Nanobody design against a Vibrio DUF3024 protein

The target is a DUF3024 domain-containing protein from Vibrio.

Target sequence: MGLVSLLQKQIESRARAICEQRNRSLPAELGKATYEVTDNGVLFIKQHFLLDSTHCDYMLPVAKVQWDDERSAWLLSMPDESKEERWLPYPYLAQSHDLTAIMREVDKDPKSVFWDD

Starting nanobody, numbered sequentially along the chain: QVQLVESGGGLVQAGDSLRLSCAASGRTRYNFASGWFRQALGKEREFVAVINLWTDSTYYTDSVKGRFTISRDNAKNTVYLQMNSLKPEDTAVYYCARSRRWDPDLIDRPDFYNYWGQGTQVTVSS

Computed backbone of the complex, before any changes:
Amino acid sequence: MGLVSLLQKQIESRARAICEQRNRSLPAELGKATYEVTDNGVLFIKQHFLLDSTHCDYMLPVAKVQWDDERSAWLLSMPDESKEERWLPYPYLAQSHDLTAIMREVDKDPKSVFWDD
Amino acid sequence: QVQLVESGGGLVQAGDSLRLSCAASGRTRYNFASGWFRQALGKEREFVAVINLWTDSTYYTDSVKGRFTISRDNAKNTVYLQMNSLKPEDTAVYYCARSRRWDPDLIDRPDFYNYWGQGTQVTVSS
């Protein structure tokens, strides 16, 4: 197990907790939270299901958290809904050295920009 | 509501390179994965490569690793398959496909994909 693998497990544990809490707290009809761990961070995702199906119909990106070596900081991005596959910096906390602060912002979504609940 | 158009196929000799393009149009906001499949005469469609459109993570079938590269152009809504060191066994119709979902355990399955192009022929002579 390498150093990158240990960091990915730490990031995954935090992302899993956020997604699990949301899924317990909200009806499945609003979509289910999930995540994809990447080489330098995590992508938060919302899954949508057809009414009578157990199969995911489509997914939408929610937030991207990634480490930036040059800034020595975690970057928090939100999807640009007007443009395909484009990320915008989250203006209310675009970066922080503190991963916990970034993850709390995604979890609490105080500006209602990530989860669209 | 998504249209996919492949281009760049042709007849080449073993060892040559080709670059396939897949241009997407329509309502592509919900696209999460973009991949390439191929179908040789008399065989089933098989997975070649895929890219996650939001993370740029890539996966390849074993027989093309190190020879093929999937990439995309963020500005043009286009995905590419660079095929180097082509072999006669790479001869097939190549299809691009897109899915509204992402699941690393399912991205190699044709039924995971919602939209398909019409295909482009690649023929590699020995």
């Amino acid at each position: 197990m390498g150093l990158v693998s240990l960091l990915q497990k730490q990031i995954e544990s935090r992302a899993r907790a956020i997604c699990e809490q949301r899924n317990r707290s909200l009806p499945a009809e609003l979509g289910k939270a999930t995540y994809e761990v990447t080489d330098n961070g995590v992508l938060f995702i919302k899954q949508h299901f057809l009414l009578d199906s157990t199969h995911c119909d489509y997914m939408l990106p929610v937030a991207k958290v990634q480490w930036d070596d040059e800034r020595s900081a975690w970057l928090l991005s939100m999807p640009d809904e007007s443009k395909e596959e484009r990320w915008l910096p989250y203006p209310y906390l675009a970066q922080s050295h503190d991963l916990t602060a970034i993850m709390r912002e995604v979890d609490k979504d105080p500006k209602s920009v990530f989860w669209d609940d | 509501q998504v249209q996919l158009v492949e281009s760049g196929g042709g007849l080449v000799q073993a060892g040559d390179s080709l670059r396939l393009s897949c241009a997407a149009s329509g309502r592509t906001r919900y696209n999460f994965a973009s991949g390439w499949f191929r179908q040789a005469l008399g065989k089933e469609r098989e997975f070649v490569a895929v890219i996650n459109l939001w993370t740029d993570s890539t996966y390849y079938t074993d027989s093309v690793k190190g020879r093929f590269t999937i990439s995309r152009d963020n500005a043009k809504n286009t995905v590419y398959l660079q095929m180097n060191s082509l072999k006669p066994e790479d001869t097939a119709v190549y299809y691009c496909a897109r899915s509204r979902r992402w699941d690393p355990d399912l991205i190699d399955r044709p039924d995971f994909y919602n939209y398909w192009g019409q295909g482009t022929q690649v023929t590699v002579s020995s």

All structures and binding effects described here are computed predictions, not experimental measurements.

1. R101W + W102F scores far below the starting design, which remains the current lead. In the binder's CDR3, R101 hydrogen-bonds to the backbone of target C56 and rests against C56 and D57. Tryptophan contacts target C56 and M59 but gives up the hydrogen bond and D57, while the smaller F102 only grazes target E36, where W102 packed. A new hydrogen bond from binder N52 to E36 apparently cannot make up for these losses.

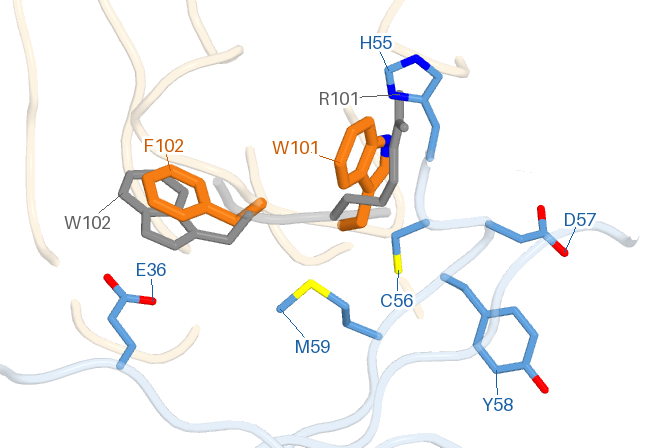
R101W + W102F near target E36, C56, D57 and M59, with old side chains gray, new ones orange and target residues blue. Here and below, any dashes link polar atoms that lie close in one sampled model; the text goes by what most predictions agree on, which may be fewer bonds.

2. T28S + R29A + T55G is predicted to impair binding severely. In the current lead, T28 hydrogen-bonds to target E84, R29 forms a salt bridge with target E81, and T55 sits against target T38 and L43. All three side chains shrink, and the variant has no reliable bound structure, so the damage cannot be traced to one replacement.

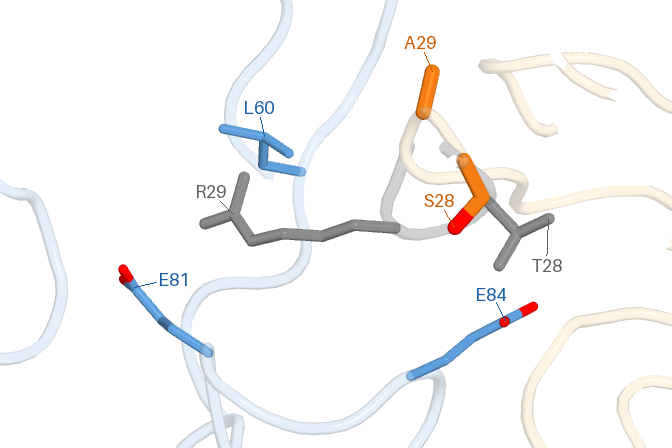
R29A and T28S, overlaid on the lead's pose, beside target L60, E81 and E84.

3. T28D + F32I is computed to be strongly unfavorable, and its placement on the target is uncertain. F32 in CDR1 covers a hydrophobic patch formed by target L43, I45, M59, L60 and P61, which a smaller, branched isoleucine may fill poorly. Aspartate at binder position 28 could also repel target E84, the threonine's hydrogen-bond partner.

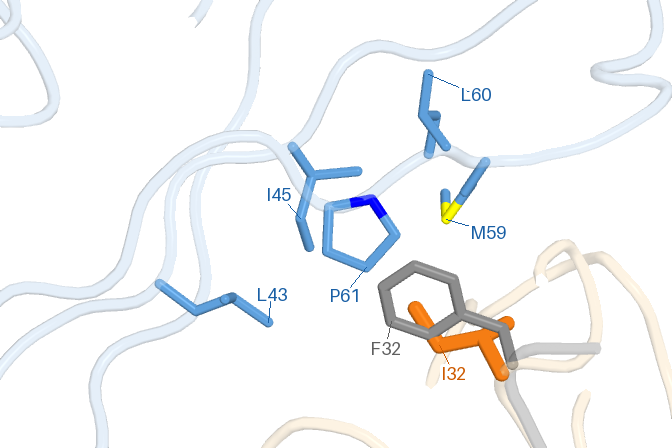
F32I among target L43, I45, M59, L60 and P61.

4. Y30I + R100Y scores about level with the current lead and is not adopted. Binder I30 keeps the tyrosine's contacts with target Y58 and L60. Binder Y100 loses the salt bridge to target D57 but preserves both the packing against Y58 and the backbone-to-backbone hydrogen bond with M59. Contacts also shift around target E84, E85 and R86. The even result suggests that this salt bridge is dispensable.

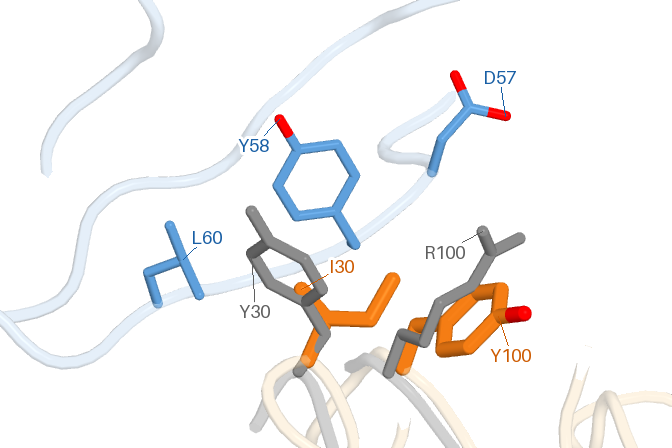
Y30I + R100Y with target D57, Y58 and L60.

5. F32L + W54F + R100F is expected to reduce affinity sharply, and no convincing complex emerges. W54 in CDR2 lies against target P61, P79, E85 and W87, with a backbone hydrogen bond to W87. The new residues are all hydrophobic, but phenylalanine spans less surface than W54 and leucine lacks the flat ring of binder F32, so size and shape probably matter.

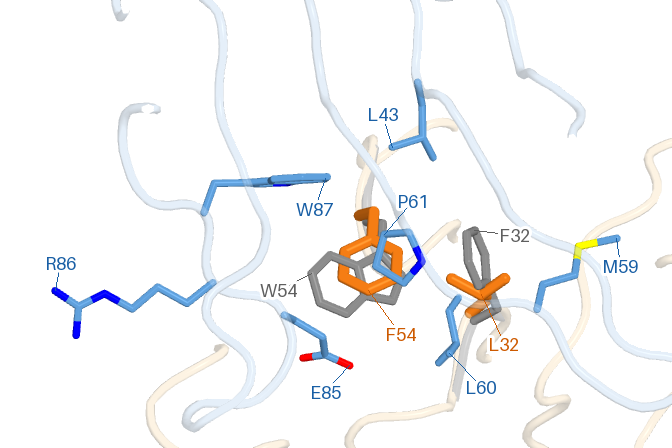
W54F and F32L, overlaid on the lead's pose, near target L43, M59, P61 and W87.

6. D103G + P104R is predicted to improve binding and becomes the current lead. Direct contacts do not explain the gain: binder position 103 has no stable partner before or after, and arginine, like proline, only brushes target E36. Elsewhere, binder W54 gains target R86 and binder R29 loses its salt bridge. A more positive CDR3 may suit the acidic surface nearby, or the loop may benefit from a freer backbone.

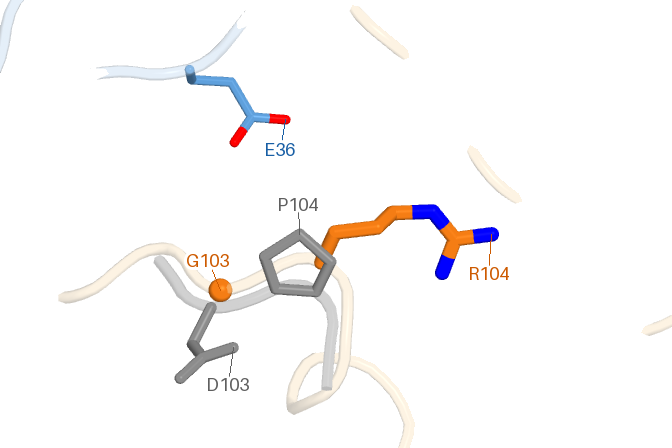
D103G + P104R beside target E36.

7. Y59F + D108P scores above the current lead, and both replacements are carried forward. Neither new residue steadily touches the target, and binder Y59 only skimmed target E36, so the effect is probably indirect, perhaps through proline stiffening CDR3. Binder L53 gains a backbone hydrogen bond to target R86, and binder W54 gains contact with target P79. In CDR1, T28 and R29 release target E84, and R29 settles against E81.

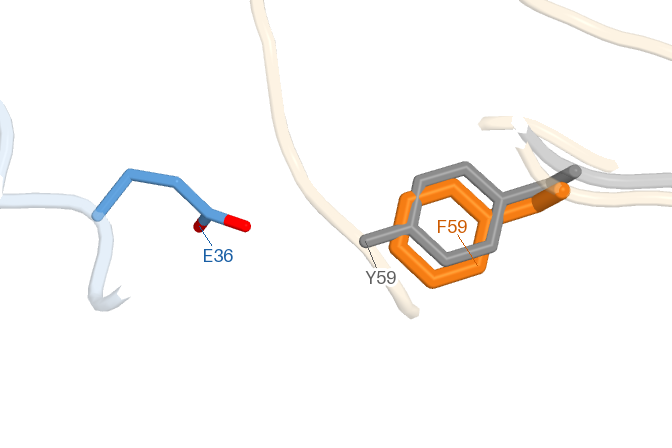
Y59F near target E36.

8. R100L + R101E is computed to be highly unfavorable. Binder L100 retains target Y58 and the backbone bond to M59, and binder E101 still meets C56 and M59, but neither contacts target D57. Since variant 4 tolerates losing the salt bridge at position 100, a plausible cause is the charge reversal at 101 beside that aspartate, although leucine may contribute.

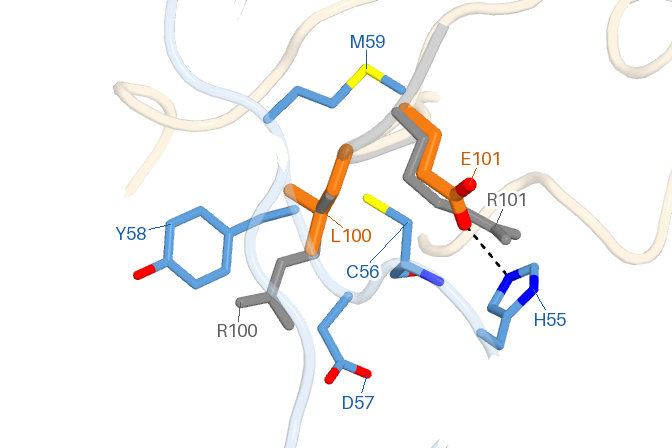
R100L + R101E along target H55, C56, D57, Y58 and M59.

9. With W54Q + S57L, the design scores far below the current lead. Binder W54 now spans target P61, P79, E81, R86 and W87. Glutamine keeps only P61 of these, adding target L43 and a backbone hydrogen bond to K64, while binder L53 and N74 lose their hold on R86. Binder L57 gains contact with target E36, but losing the broad indole ring likely outweighs this.

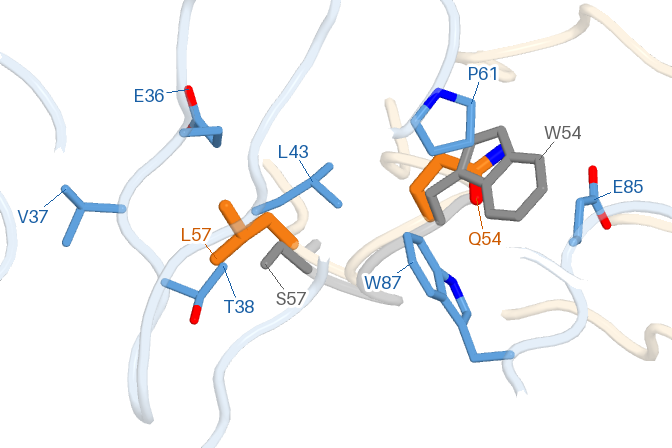
W54Q + S57L with target E36, T38, L43, P61 and W87.

10. F32I + L53W + W102I is predicted to impair binding greatly, leaving no dependable pose. It removes the binder's F32 ring from the hydrophobic patch and replaces W102, which both packs against and hydrogen-bonds to target E36. An isoleucine side chain cannot donate that bond, and tryptophan at binder position 53 might crowd the backbone contact with target R86.

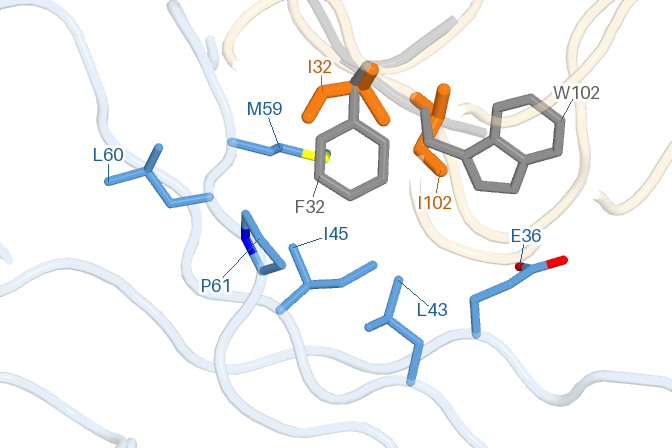
F32I and W102I, overlaid on the lead's pose, near target E36, L43, I45 and M59.

11. R100L + R101Y is expected to reduce affinity substantially. As in variant 8, contacts with target C56, Y58 and M59 survive while those with D57 vanish. Tyrosine is neutral, so repulsion alone cannot explain both results. The binder may need R101 beside D57, consistent with variant 1, though the shared R100L could also be costly.

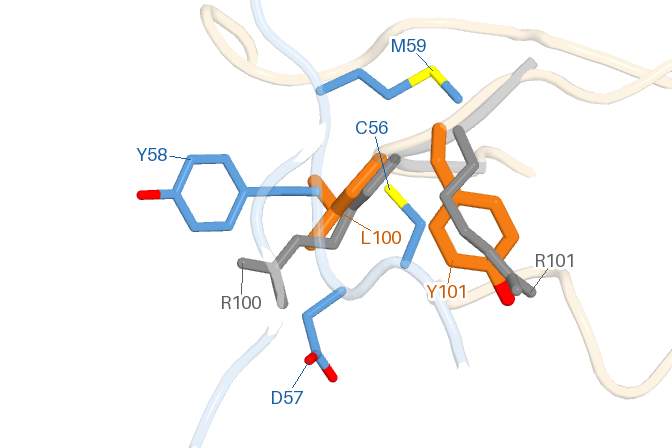
R100L + R101Y along target C56, D57, Y58 and M59.

12. Y30M + F32I + W54Q scores far below the current lead and cannot be placed with confidence. Three binder aromatics go at once: Y30 from target Y58 and L60, F32 from the patch around target I45, and W54 from the surface around target W87. Position 30 accepts isoleucine in variant 4, making the other two replacements likelier causes.

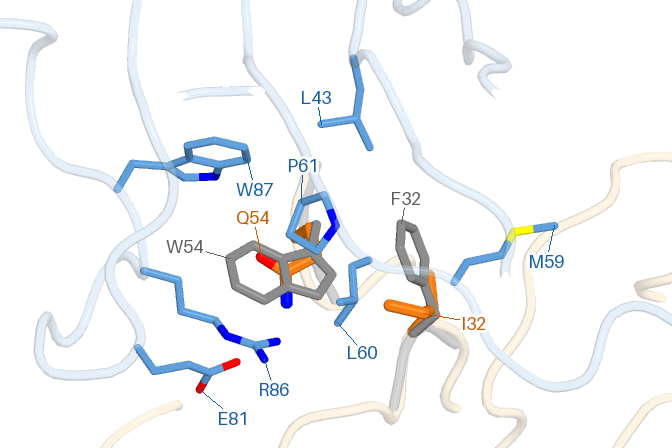
W54Q and F32I, overlaid on the lead's pose, among target L43, M59, P61 and W87.

13. N31E + W54V is computed to be very unfavorable, with no clear binding geometry. Valine is probably too short to reach across target P61, P79 and W87 as the binder's tryptophan does. Binder N31 makes only glancing contact with target R86, and any attraction glutamate might add there fails to rescue the variant.

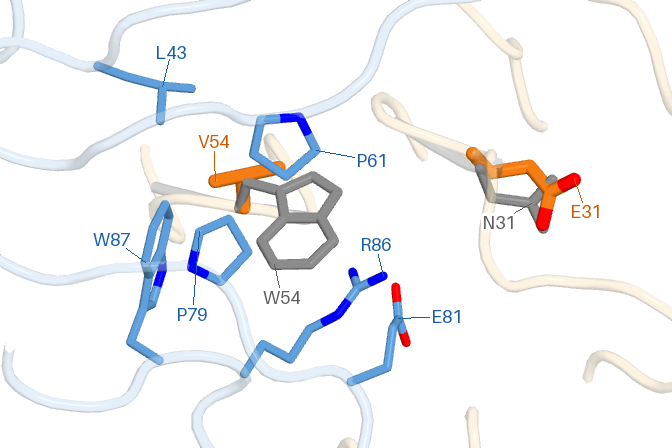
N31E + W54V, overlaid on the lead's pose, near target P61, P79, R86 and W87.

14. F32N + L53G is predicted to impair binding heavily, and the complex is poorly defined. Asparagine puts a small polar amide where binder F32 covered target L43, I45, M59 and L60. Glycine could in principle keep binder L53's backbone bond to target R86, but its flexibility may loosen CDR2.

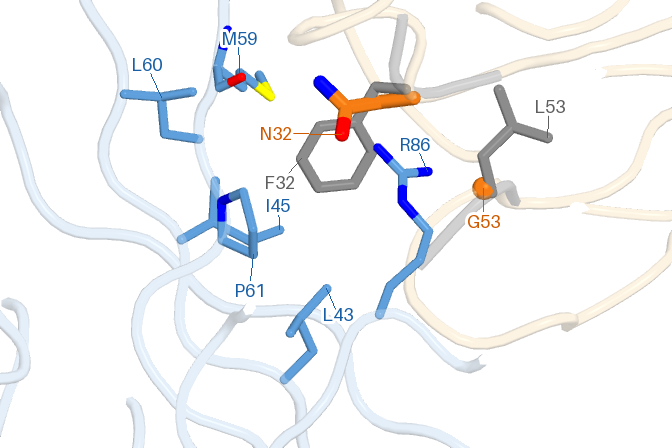
F32N + L53G, overlaid on the lead's pose, with target L43, I45, M59 and R86.

15. R29I + T55V + R100Y is expected to enhance affinity and becomes the current lead. Binder I29 still touches target E81, and V55 keeps target T38 and L43, where exchanging a hydroxyl for a methyl may suit the leucine. Binder Y100 loses the D57 salt bridge but retains target Y58 and the M59 backbone bond, while binder S57 gains a hydrogen bond to target E36. No replacement can be credited individually.

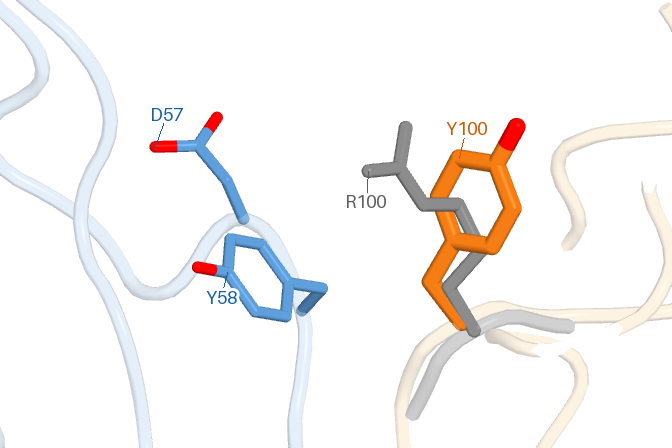
R100Y beside target D57 and Y58.

16. N52D + L53S scores far below the current lead, without a trustworthy bound structure. Binder N52 lies at the fringe of target E36 and L43, so aspartate would bring a negative charge near a glutamate. Serine removes hydrophobic bulk from binder position 53, which may help position the backbone for its bond to target R86.

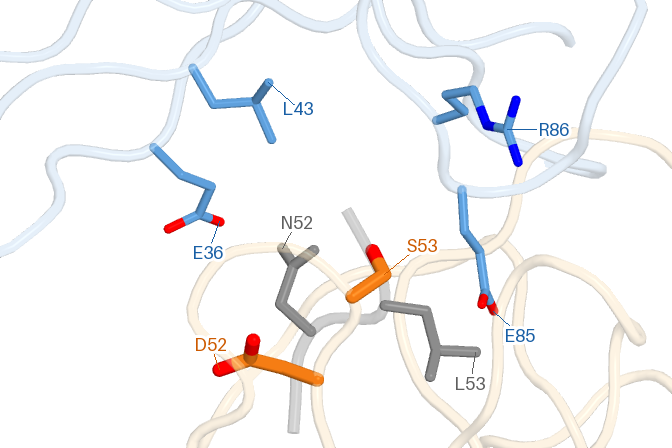
N52D + L53S near target E36, L43, E85 and R86.

17. F32W + R101G + W102Y is computed to be strongly unfavorable and yields no settled pose. Tryptophan may be too large for the patch that binder F32 occupies. Glycine removes the side chain lying along target C56, D57 and M59, and tyrosine may not reproduce the geometry of binder W102's hydrogen bond to target E36.

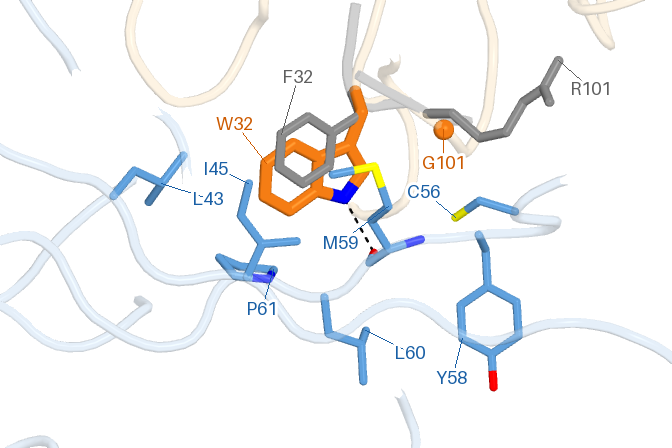
F32W and R101G with target L43, I45, C56, M59 and P61.

18. L53R + R104N is expected to reduce affinity greatly, and its binding mode is unresolved. In the current lead, R104 now forms a salt bridge with target E36 and a hydrogen bond to the backbone of V37. The shorter, neutral asparagine cannot supply that bridge, and arginine at binder position 53 may repel target R86.

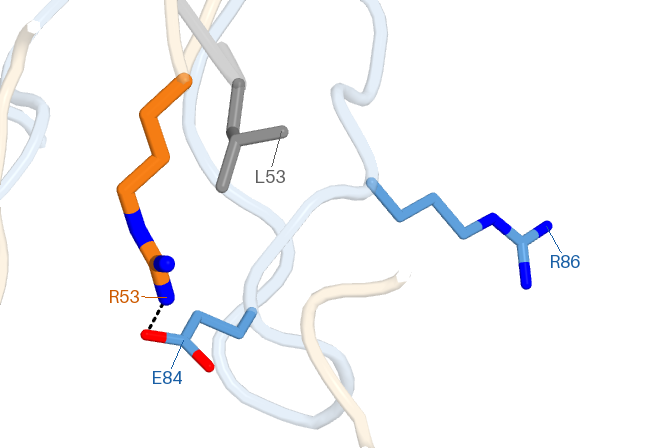
L53R beside target E84 and R86.

The best design is variant 15, which scores far above the start and has a confidently predicted interface. It carries R29I + T55V + Y59F + R100Y + D103G + P104R + D108P.

Final sequence: QVQLVESGGGLVQAGDSLRLSCAASGRTIYNFASGWFRQALGKEREFVAVINLWVDSTFYTDSVKGRFTISRDNAKNTVYLQMNSLKPEDTAVYYCARSYRWGRDLIPRPDFYNYWGQGTQVTVSS

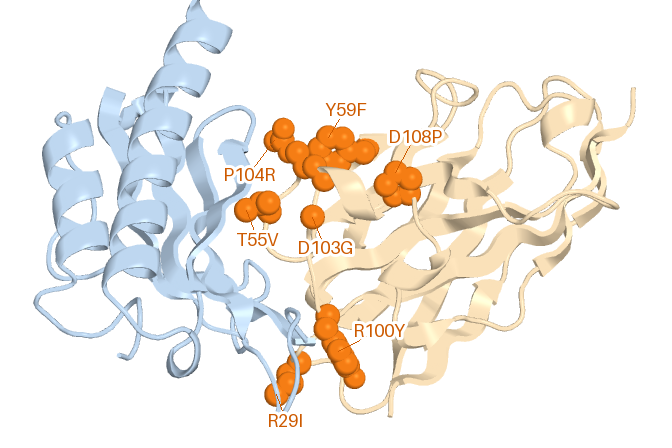
The final complex, with the target pale blue, the binder pale orange and side chains that differ from the start as orange spheres.

The predictions favor a binder built around two aromatics: phenylalanine at 32 on the target's hydrophobic strand surface, and tryptophan at 54 across target P61, P79, R86 and W87. Around them, they favor a hydrophobic residue at 30 against target Y58 and L60, valine at 55, and leucine at 53. Tyrosine serves at binder position 100, keeping the packing on target Y58 and the backbone pairing with M59.

The acidic part of the site appears to favor R101 beside target D57, with binder S57, W102 and R104 gathered around target E36. The gains that accompany G103, F59 and P108 suggest that positions without direct contacts also deserve attention.

The predictions argue against resizing binder F32 or W54, replacing L53, R101 or W102, and adding acidic residues near target E36, D57 or E84. Because every variant combines replacements, each of these preferences is an inference from grouped changes.